Mutations in an antibody Fv directed at Deferribacter acylphosphatase

The target is acylphosphatase from Deferribacter: MYKRLHAVVFGKVQGVGYRAFIYDKALSLGLKGFVKNLPDGTVEIEAEGDEIYLFQLLDKAKKGTPLTNVTNVDFKIYDDLKGYTTFKIAY

The starting Fv, with heavy (HC) and light (LC) chains each numbered sequentially, is: VH: DVQLQESGPSLVKPSQTLSLTCSVTGDSITGDSWSWIRKFPGNRLEYMGYVSPNGSTDYNPSLKSRISITRDTSKNQYYLDLNSVTTEDTATYYCANQDLDYWGQGTLVTVSA VL: DIVLTQSPATLSVTPGNSVSLSCRASQSVYLLLHWYQQKSHESPRLLIKYALLRVSGIPSRFSGSGSGTDFTLSINSVETEDFGMYFCQQSLGDIGTFGGGTKLEIK

Predicted structure:
């Protein structure tokens, strides 16, 4: 089922290559949307695609990389789509 | 291509510390989270905890502060220390990656006087 | 804690027949539910990930369904090599929990 995931990632996640990591995973899963740093030090992820791939992205987002420290991920799944056609790093 | 192997004592006395090693080959341990799971007599599985790519840990609350999971990235190994064991800790201990698609073969540890 | 309840505890089946194994979660785990097989003297083997995705190399007679709190592992035309223990496991929590298992045995 085609859904929209919105997530906010907490921890040591800015300035450590985290957005590039999410970008690479989202592309490999065929997902559309964006990843960006928020002013409060968190990372916002929005992704659209098949629900099964959205949860695979969420699992990778929780794991992170050796340079990151993910302490929490708040997320919601939505039925309404914004219609993204690419996945990009936003600013 | 990723292989895990547990090693350590098969017999531990009550009140001692159970210490196990997992040796990982075929991939670097800094690229994944690495778990310890145990299977009790009677076939119940318990997820014990993990160490993440950055070295931080999270533990099953049922093990309270008895558990410690550490690693040595230069040896590509990670470790389980379980303190103050009782006969209730008799189990087969497995190491596994976070997604639980690579498992060691398991090692039986008996806690007995 | 997220509790996973598997039923039945034991399922006796004649090879060639089909079976369904149930896993119910105490709260929604979305699609973060995975199925494992463990035969005697072997390590657990991942069969189905994310409730629905059969792992590469797993026979097509295995399939998963469900989401949220109710999940099913289906084995179409059980073969003698399929007998053993089956576990579900959730990955929504930081510490994943396992169900109590279903023993699949020959009738």
């Amino acid at each position: 089922m085609y859904k929209r995931l919105h997530a906010v990632v907490f921890g040591k996640v800015q300035g450590v290559g985290y957005r590039a990591f999410i970008y690479d995973k989202a592309l490999s899963l065929g997902l559309k949307g964006f990843v960006k740093n928020l002013p409060d030090g968190t990372v916002e992820i929005e992704a659209e695609g098949d629900e099964i791939y959205l949860f695979q992205l969420l699992d990778k987002a929780k794991k992170g990389t050796p340079l990151t420290n993910v302490t929490n991920v708040d997320f919601k799944i939505y039925d309404d789509l914004k219609g993204y056609t690419t996945f990009k790093i936003a600013y | 291509d990723v292989q895990l192997q547990e090693s350590g004592p098969s017999l531990v006395k009550p009140s001692q510390t159970l210490s196990l090693t997992c040796s990982v080959t075929g991939d670097s341990i800094t690229g994944d989270s690495w778990s310890w799971i145990r299977k009790f007599p009677g076939n119940r599985l318990e997820y014990m905890g993990y160490v993440s790519p950055n070295g931080s840990t999270d533990y099953n609350p049922s093990l309270k502060s008895r558990i410690s999971i550490t690693r040595d990235t230069s040896k590509n190994q990670y470790y389980l220390d379980l303190n103050s064991v009782t006969t209730e800790d008799t189990a087969t201990y497995y190491c596994a990656n976070q997604d639980l698609d690579y498992w060691g073969q398991g090692t039986l540890v008996t806690v007995s006087a | 804690d997220i509790v996973l309840t598997q039923s039945p505890a034991t399922l006796s089946v004649t090879p060639g027949n089909s079976v369904s194994l149930s896993c119910r979660a105490s709260q929604s785990v979305y699609l973060l539910l995975h199925w494992y097989q463990q035969k005697s003297h072997e390590s657990p083997r991942l069969l189905i990930k994310y409730a629905l995705l059969r792992v590469s190399g797993i026979p097509s007679r295995f399939s998963g369904s469900g989401s949220g709190t109710d999940f099913t592992l289906s084995i179409n035309s059980v073969e003698t090599e399929d007998f053993g223990m089956y576990f579900c496991q959730q990955s929504l929590g930081d510490i994943g929990t396992f169900g109590g298992g279903t023993k699949l045995e020959i009738k």

Every structure, gain and loss described here is a computational estimate, not a measurement.

Step 1 applies HC D32Y + LC Y30K + LC L53F to the starting design, the initial template. HC Asp32 forms a salt bridge with target Lys63, LC Tyr30 packs against target Phe55 and Phe75, and LC Leu53 meets target Ile52. The combination is predicted to be severely damaging. No reliable binding mode emerges, perhaps because it both removes a charge pair and places a charge beside aromatic rings.

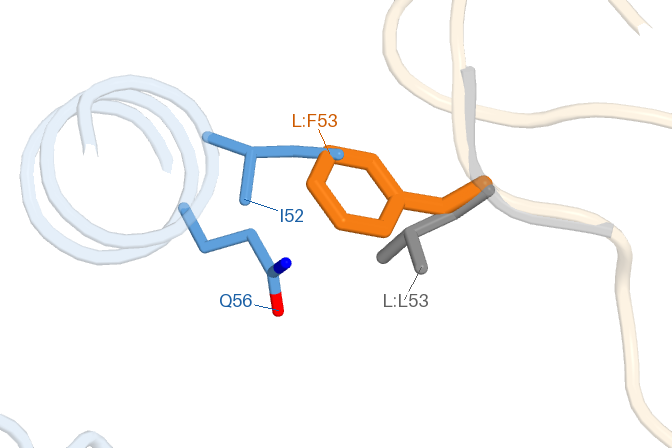
LC L53F near target Ile52 and Gln56, overlaid on the template pose, with the old side chain gray, the new one orange and target residues blue. Throughout, dashed lines are the polar contacts of just the one model drawn; the discussion ignores those that don't recur across predictions.

Step 2 is HC T30S + LC Y50W. HC Thr30 grazes target Pro66, while LC Tyr50, in CDR-L2, lies against the target helix at Ile52, Phe55, Gln56 and Asp59, hydrogen bonding to the last. The variant is a poorer predicted binder. Trp50 keeps only its packing with Gln56 and Asp59, and target Lys63 trades HC Asp32 for HC Asp99 as its partner. The larger, hydroxyl-free ring probably fits less well.

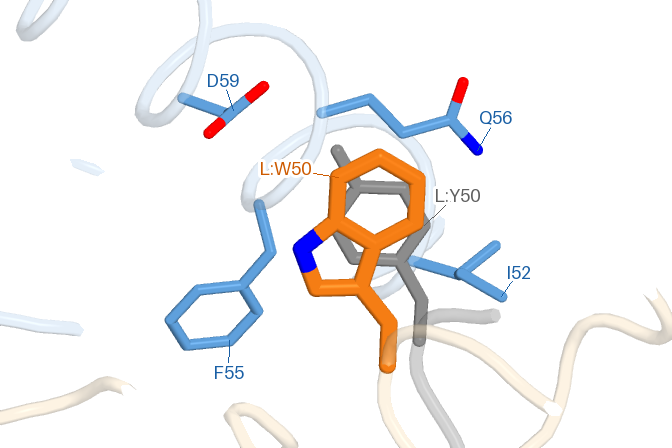
LC Y50W with target Ile52, Phe55, Gln56 and Asp59.

Step 3 combines LC L31S + LC Y50F. Leu31, in CDR-L1, touches target Glu51, Ile52 and Phe55, on the same helix as Tyr50. The pair is computed to be highly unfavorable, and the complex cannot be placed with confidence. Serine offers little nonpolar surface and phenylalanine cannot hydrogen bond to target Asp59, so either loss could matter.

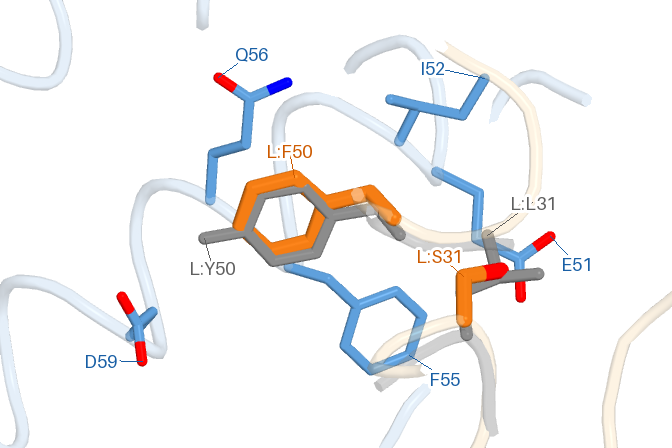
LC L31S + LC Y50F with target Glu51, Ile52, Phe55, Gln56 and Asp59.

In step 4, HC D99G + LC Y50W + LC L53I replaces an aspartate paired with target Lys60 and two residues that cover target Ile52. The result is a much poorer predicted binder, with an uncertain pose. The deficit exceeds that in step 2, which shares Trp50, suggesting an added cost from the lost acid or the β-branched isoleucine.

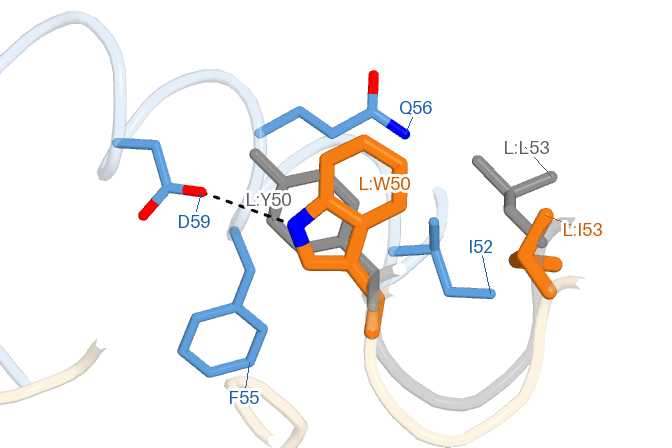
LC Y50W + LC L53I with target Ile52, Phe55, Gln56 and Asp59.

Step 5 introduces HC T30N + HC Q98V + LC L31F. The original residues respectively brush target Pro66, rest on Lys63, and contact Glu51, Ile52 and Phe55. The set is predicted to be damaging. Each replacement keeps those partners, but target Lys63 again shifts to HC Asp99, leaving HC Asp32 and Pro53. That rearrangement may be the cost.

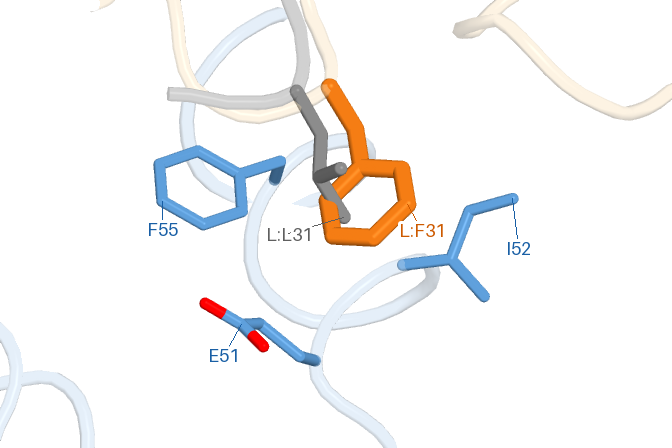
LC L31F with target Glu51, Ile52 and Phe55.

Step 6 is LC Y30W + LC L92M. Both old side chains touch target Phe75; Tyr30 also meets Phe55, and Leu92, in CDR-L3, makes a backbone hydrogen bond to Lys62. The pair is computed to be unfavorable. Trp30 extends to target Ile77, but Met92 loses the hydrogen bond, hinting that the added bulk displaces the loop.

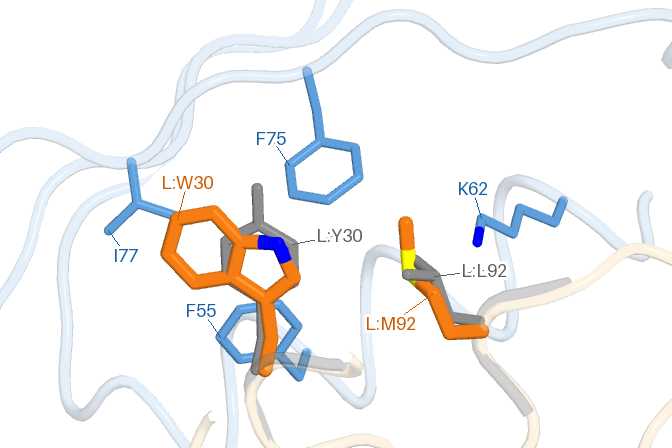
LC Y30W + LC L92M with target Phe55, Lys62, Phe75 and Ile77.

Step 7 makes HC Q98K + LC G93T. HC Gln98, in CDR-H3, lies against target Lys63, whereas LC Gly93 has no persistent contact. The pair is predicted to be advantageous and enters the template. Neither new residue steadily touches the target. However, HC Asp99 now pairs with target Lys63 while HC Asp32 keeps its bridge, unlike in steps 2 and 5, and LC Tyr30 reaches target Ile77. These indirect gains may outweigh the approach of Asp99 to the like-charged target Asp59 and the loss of LC Tyr50 packing there.

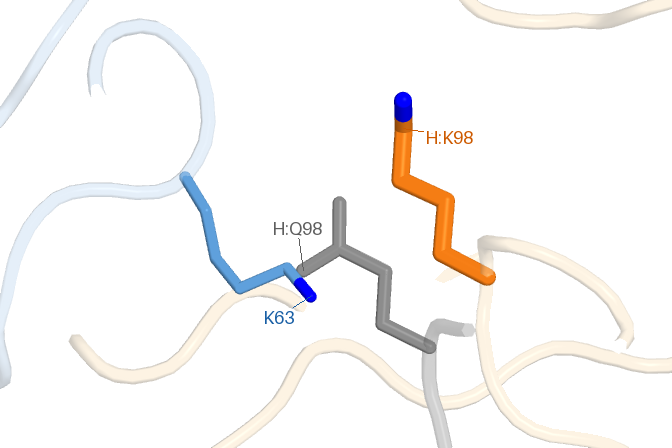
HC Q98K beside target Lys63.

Step 8, LC Y30F + LC L31A, alters neighbors that together cover target Glu51, Phe55, Phe75 and Ile77. This variant is a far poorer predicted binder and has no dependable pose. Alanine probably leaves a gap over the helix, although the missing tyrosine hydroxyl may also contribute.

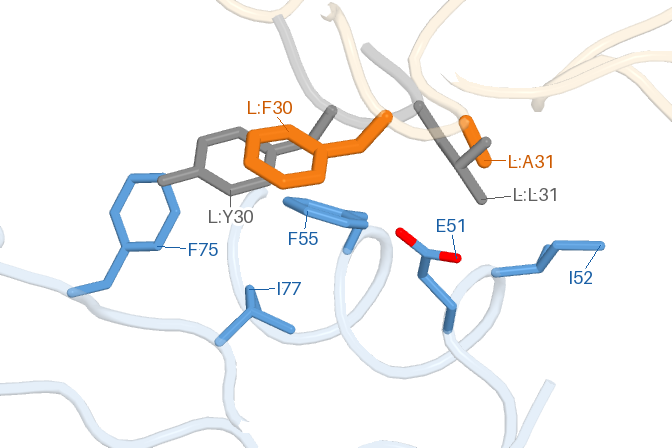
LC Y30F + LC L31A with target Glu51, Ile52, Phe55, Phe75 and Ile77.

Step 9 applies LC L31Y + LC Y50E to two residues that share target Phe55, with Tyr50 also bonded to Asp59. The change is computed to be strongly unfavorable. The Fv moves to another site, where Tyr31 meets target Ala20, Phe21 and Asp24 and Glu50 only skims the stretch from Gly15 to Ala20. An acid facing Asp59 plausibly disfavors the original pose.

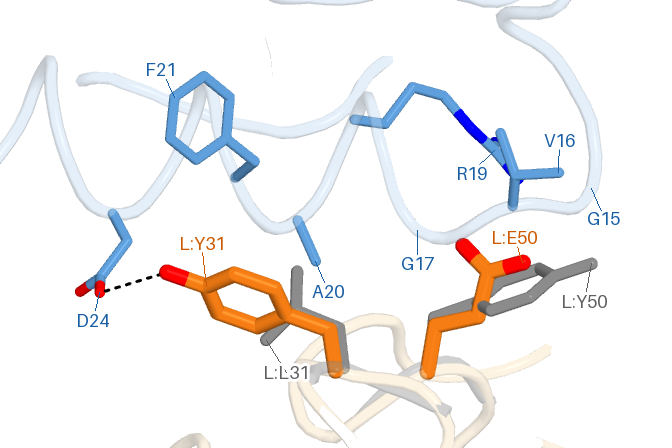
LC L31Y + LC Y50E near target Gly15, Arg19, Ala20, Phe21 and Asp24, with the old binder overlaid on the variant's pose.

Step 10 is HC S33A + LC L53Q. HC Ser33, in CDR-H1, only brushes target Lys63, and LC Leu53 rests on target Ile52. The variant is a better predicted binder and becomes the template. Ala33 packs against Lys63, and Gln53 retains the Ile52 contact. A methyl group may suit the lysine's aliphatic stem, and an amide the rim beside target Gln56, but their contributions are not separated.

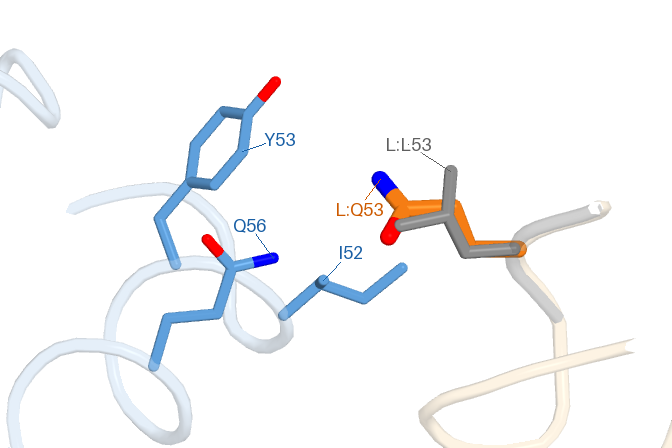
LC L53Q with target Ile52, Tyr53 and Gln56.

Step 11 pairs LC Y30F + LC D94E. Tyr30 sits on target Phe55 and Phe75, and Asp94 lies just within reach of Lys62. These conservative mutations are predicted to be severely damaging. The contacts are unchanged and do not explain the loss. Phe30 also occurs in step 8, which suggests a role for the hydroxyl without establishing one.

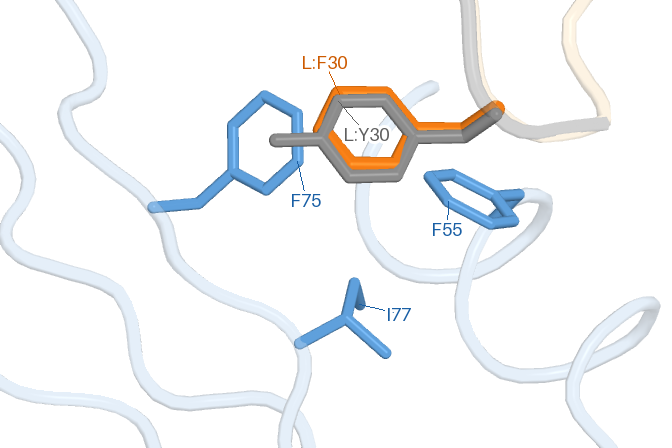
LC Y30F with target Phe55, Phe75 and Ile77.

In step 12, LC Y30M + LC L32M replaces two CDR-L1 residues that flank target Phe55. The pair is computed to be very unfavorable, leaving the binding mode unresolved. Methionine is nonpolar but flexible, so this surface may require shape as well as hydrophobicity.

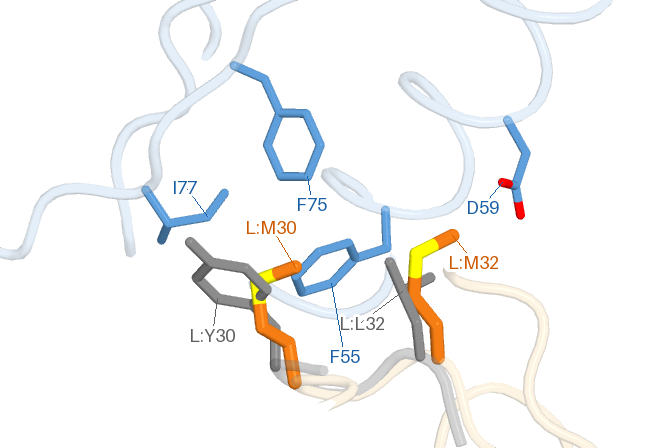
LC Y30M + LC L32M with target Phe55, Asp59, Phe75 and Ile77.

Step 13 introduces HC S56H + LC Y50G. HC Ser56, in CDR-H2, lightly touches target Asn69, and LC Tyr50 spans the helix from Ile52 to Asp59. The variant is a much poorer predicted binder, with no trustworthy pose. Losing both the ring and its hydrogen bond is the likelier cause, though histidine could crowd the target loop.

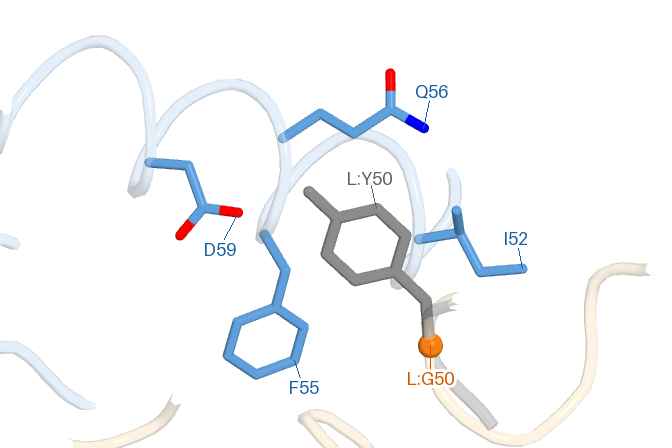
LC Y50G overlaid on the template pose, with target Ile52, Phe55, Gln56 and Asp59.

Step 14 is HC A33T + LC Y30R, at residues contacting target Lys63 and the Phe55 and Phe75 rings, respectively. The combination is predicted to be highly damaging, and no pose is well supported. Like lysine in step 1, arginine may be a poor match for the aromatic patch, while threonine may be too bulky beside Lys63.

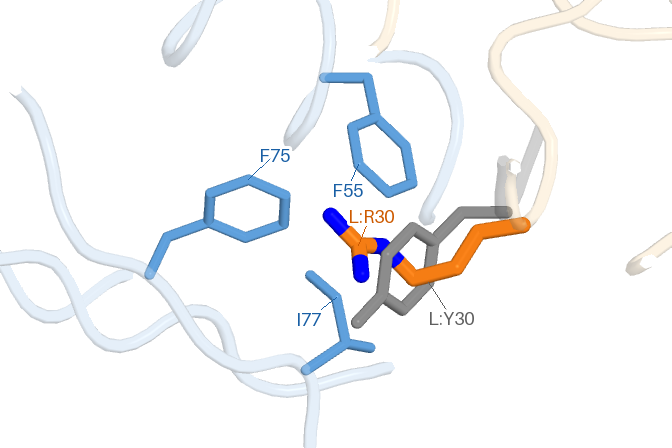
LC Y30R overlaid on the template pose, with target Phe55, Phe75 and Ile77.

Step 15 makes HC N54S + HC D101E + LC D94N. HC Asn54 touches target Pro66 and Thr68 and hydrogen bonds to the Thr68 backbone; HC Asp101 has no lasting contact, and LC Asp94 grazes target Lys62. The set is computed to be favorable and is carried forward. Ser54 keeps the hydrogen bond and the Pro66 contact, the other two remain peripheral, and LC Tyr50 regains packing on target Asp59. A smaller donor may let the Fv settle closer, but no single mutation can be credited.

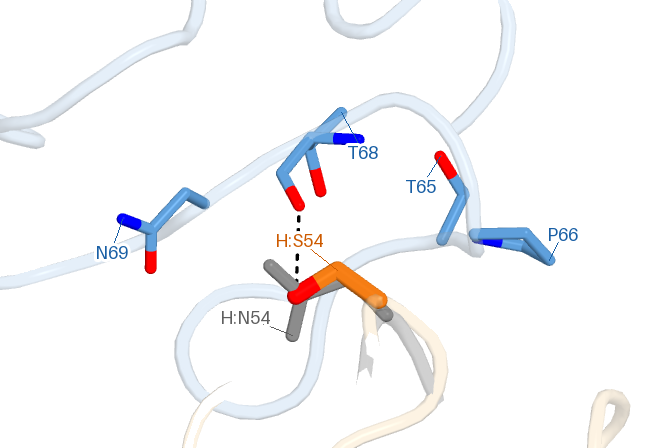
HC N54S with target Thr65, Pro66, Thr68 and Asn69.

Step 16 combines LC Y50V + LC Q53E. Tyr50 has its full set of helix contacts, and Gln53 now hydrogen bonds to target Gln56. The outcome is a far poorer predicted binder. Glu53 preserves its bond, but Val50 reaches only target Ile52, so the shortened side chain is the more probable cause.

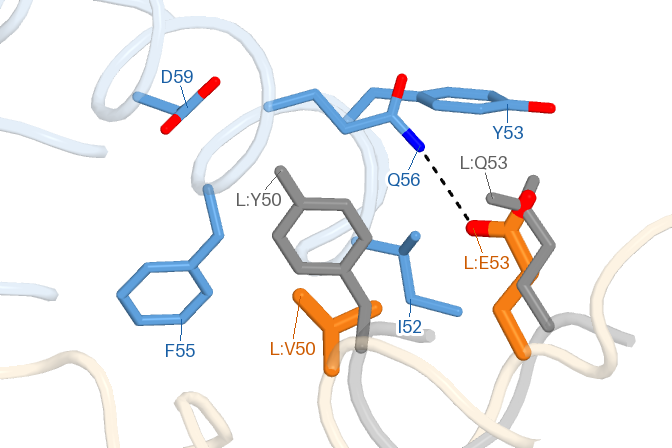
LC Y50V + LC Q53E with target Ile52, Tyr53, Phe55, Gln56 and Asp59.

Step 17 is LC L32E + LC L92G. Leu32 rests on target Phe55, while Leu92 covers Phe75 and bonds through its backbone to Lys62. The pair is predicted to be severely damaging, and the Fv has no secure placement. Both aromatic rings would lose a nonpolar partner, and the new acid may be repelled by target Asp59.

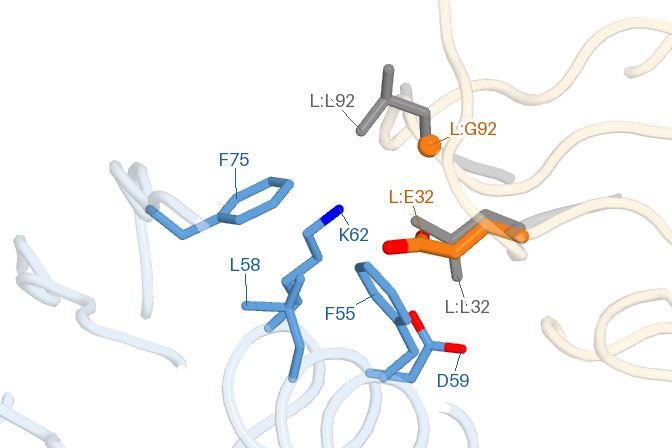
LC L32E + LC L92G overlaid on the template pose, with target Phe55, Leu58, Asp59, Lys62 and Phe75.

Step 18 applies HC S56N + LC L32E + LC Y50S. HC Ser56 now hydrogen bonds to target Asn69, and both LC residues contact target Phe55. The set is computed to be strongly unfavorable, with an indeterminate pose. Polar replacements probably strip the helix of its nonpolar cover, obscuring any effect of Asn56.

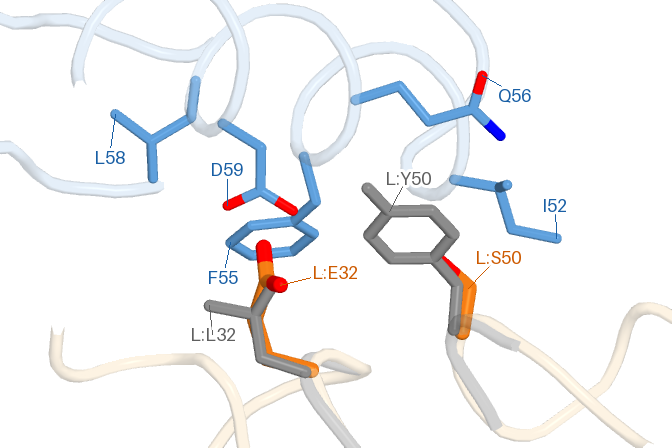
LC L32E + LC Y50S overlaid on the template pose, with target Ile52, Phe55, Gln56, Leu58 and Asp59.

The best design is the template from step 15, carrying HC S33A + N54S + Q98K + D101E and LC L53Q + G93T + D94N. It is a far better predicted binder than the start, with a confidently modelled interface.

Its sequence is: VH: DVQLQESGPSLVKPSQTLSLTCSVTGDSITGDAWSWIRKFPGNRLEYMGYVSPSGSTDYNPSLKSRISITRDTSKNQYYLDLNSVTTEDTATYYCANKDLEYWGQGTLVTVSA VL: DIVLTQSPATLSVTPGNSVSLSCRASQSVYLLLHWYQQKSHESPRLLIKYALQRVSGIPSRFSGSGSGTDFTLSINSVETEDFGMYFCQQSLTNIGTFGGGTKLEIK

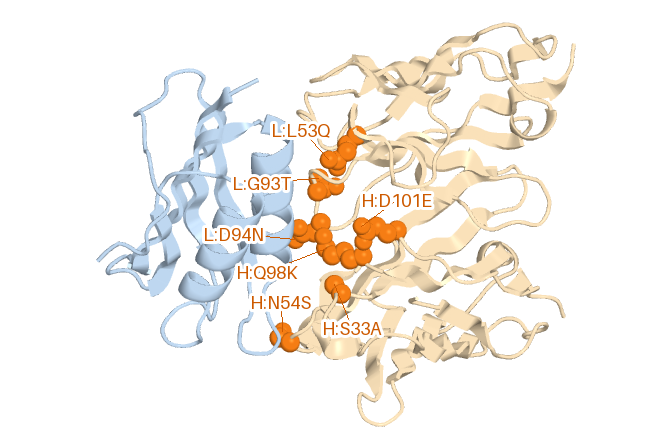
The final complex, with the target pale blue, the binder pale orange and side chains that differ from the start as orange spheres.

For this target, the predictions favor a conserved LC core over Ile52, Phe55 and Phe75. LC Tyr50 supplies a ring along the helix and a hydroxyl for target Asp59, and LC Tyr30 bridges target Phe55, Phe75 and Ile77. Leucines at LC 31, 32 and 92 complete the cover, with the Leu92 backbone bonded to target Lys62. Every variant altering one of these five positions is a poorer predicted binder, although each carries more than one mutation. LC Leu52 also rests on target Ile52 but is untested.

At the edges, the predictions favor acids at HC 32 and 99 around target Lys63, with alanine at HC 33 and HC Pro53 packed against it. They also favor serines at HC 54 and 56 for the target Thr68 backbone and Asn69, and glutamine at LC 53 for target Gln56. The computed gains come from such peripheral changes. They argue against adding charge over the aromatic patch, shrinking or enlarging the core side chains, or removing either tyrosine hydroxyl.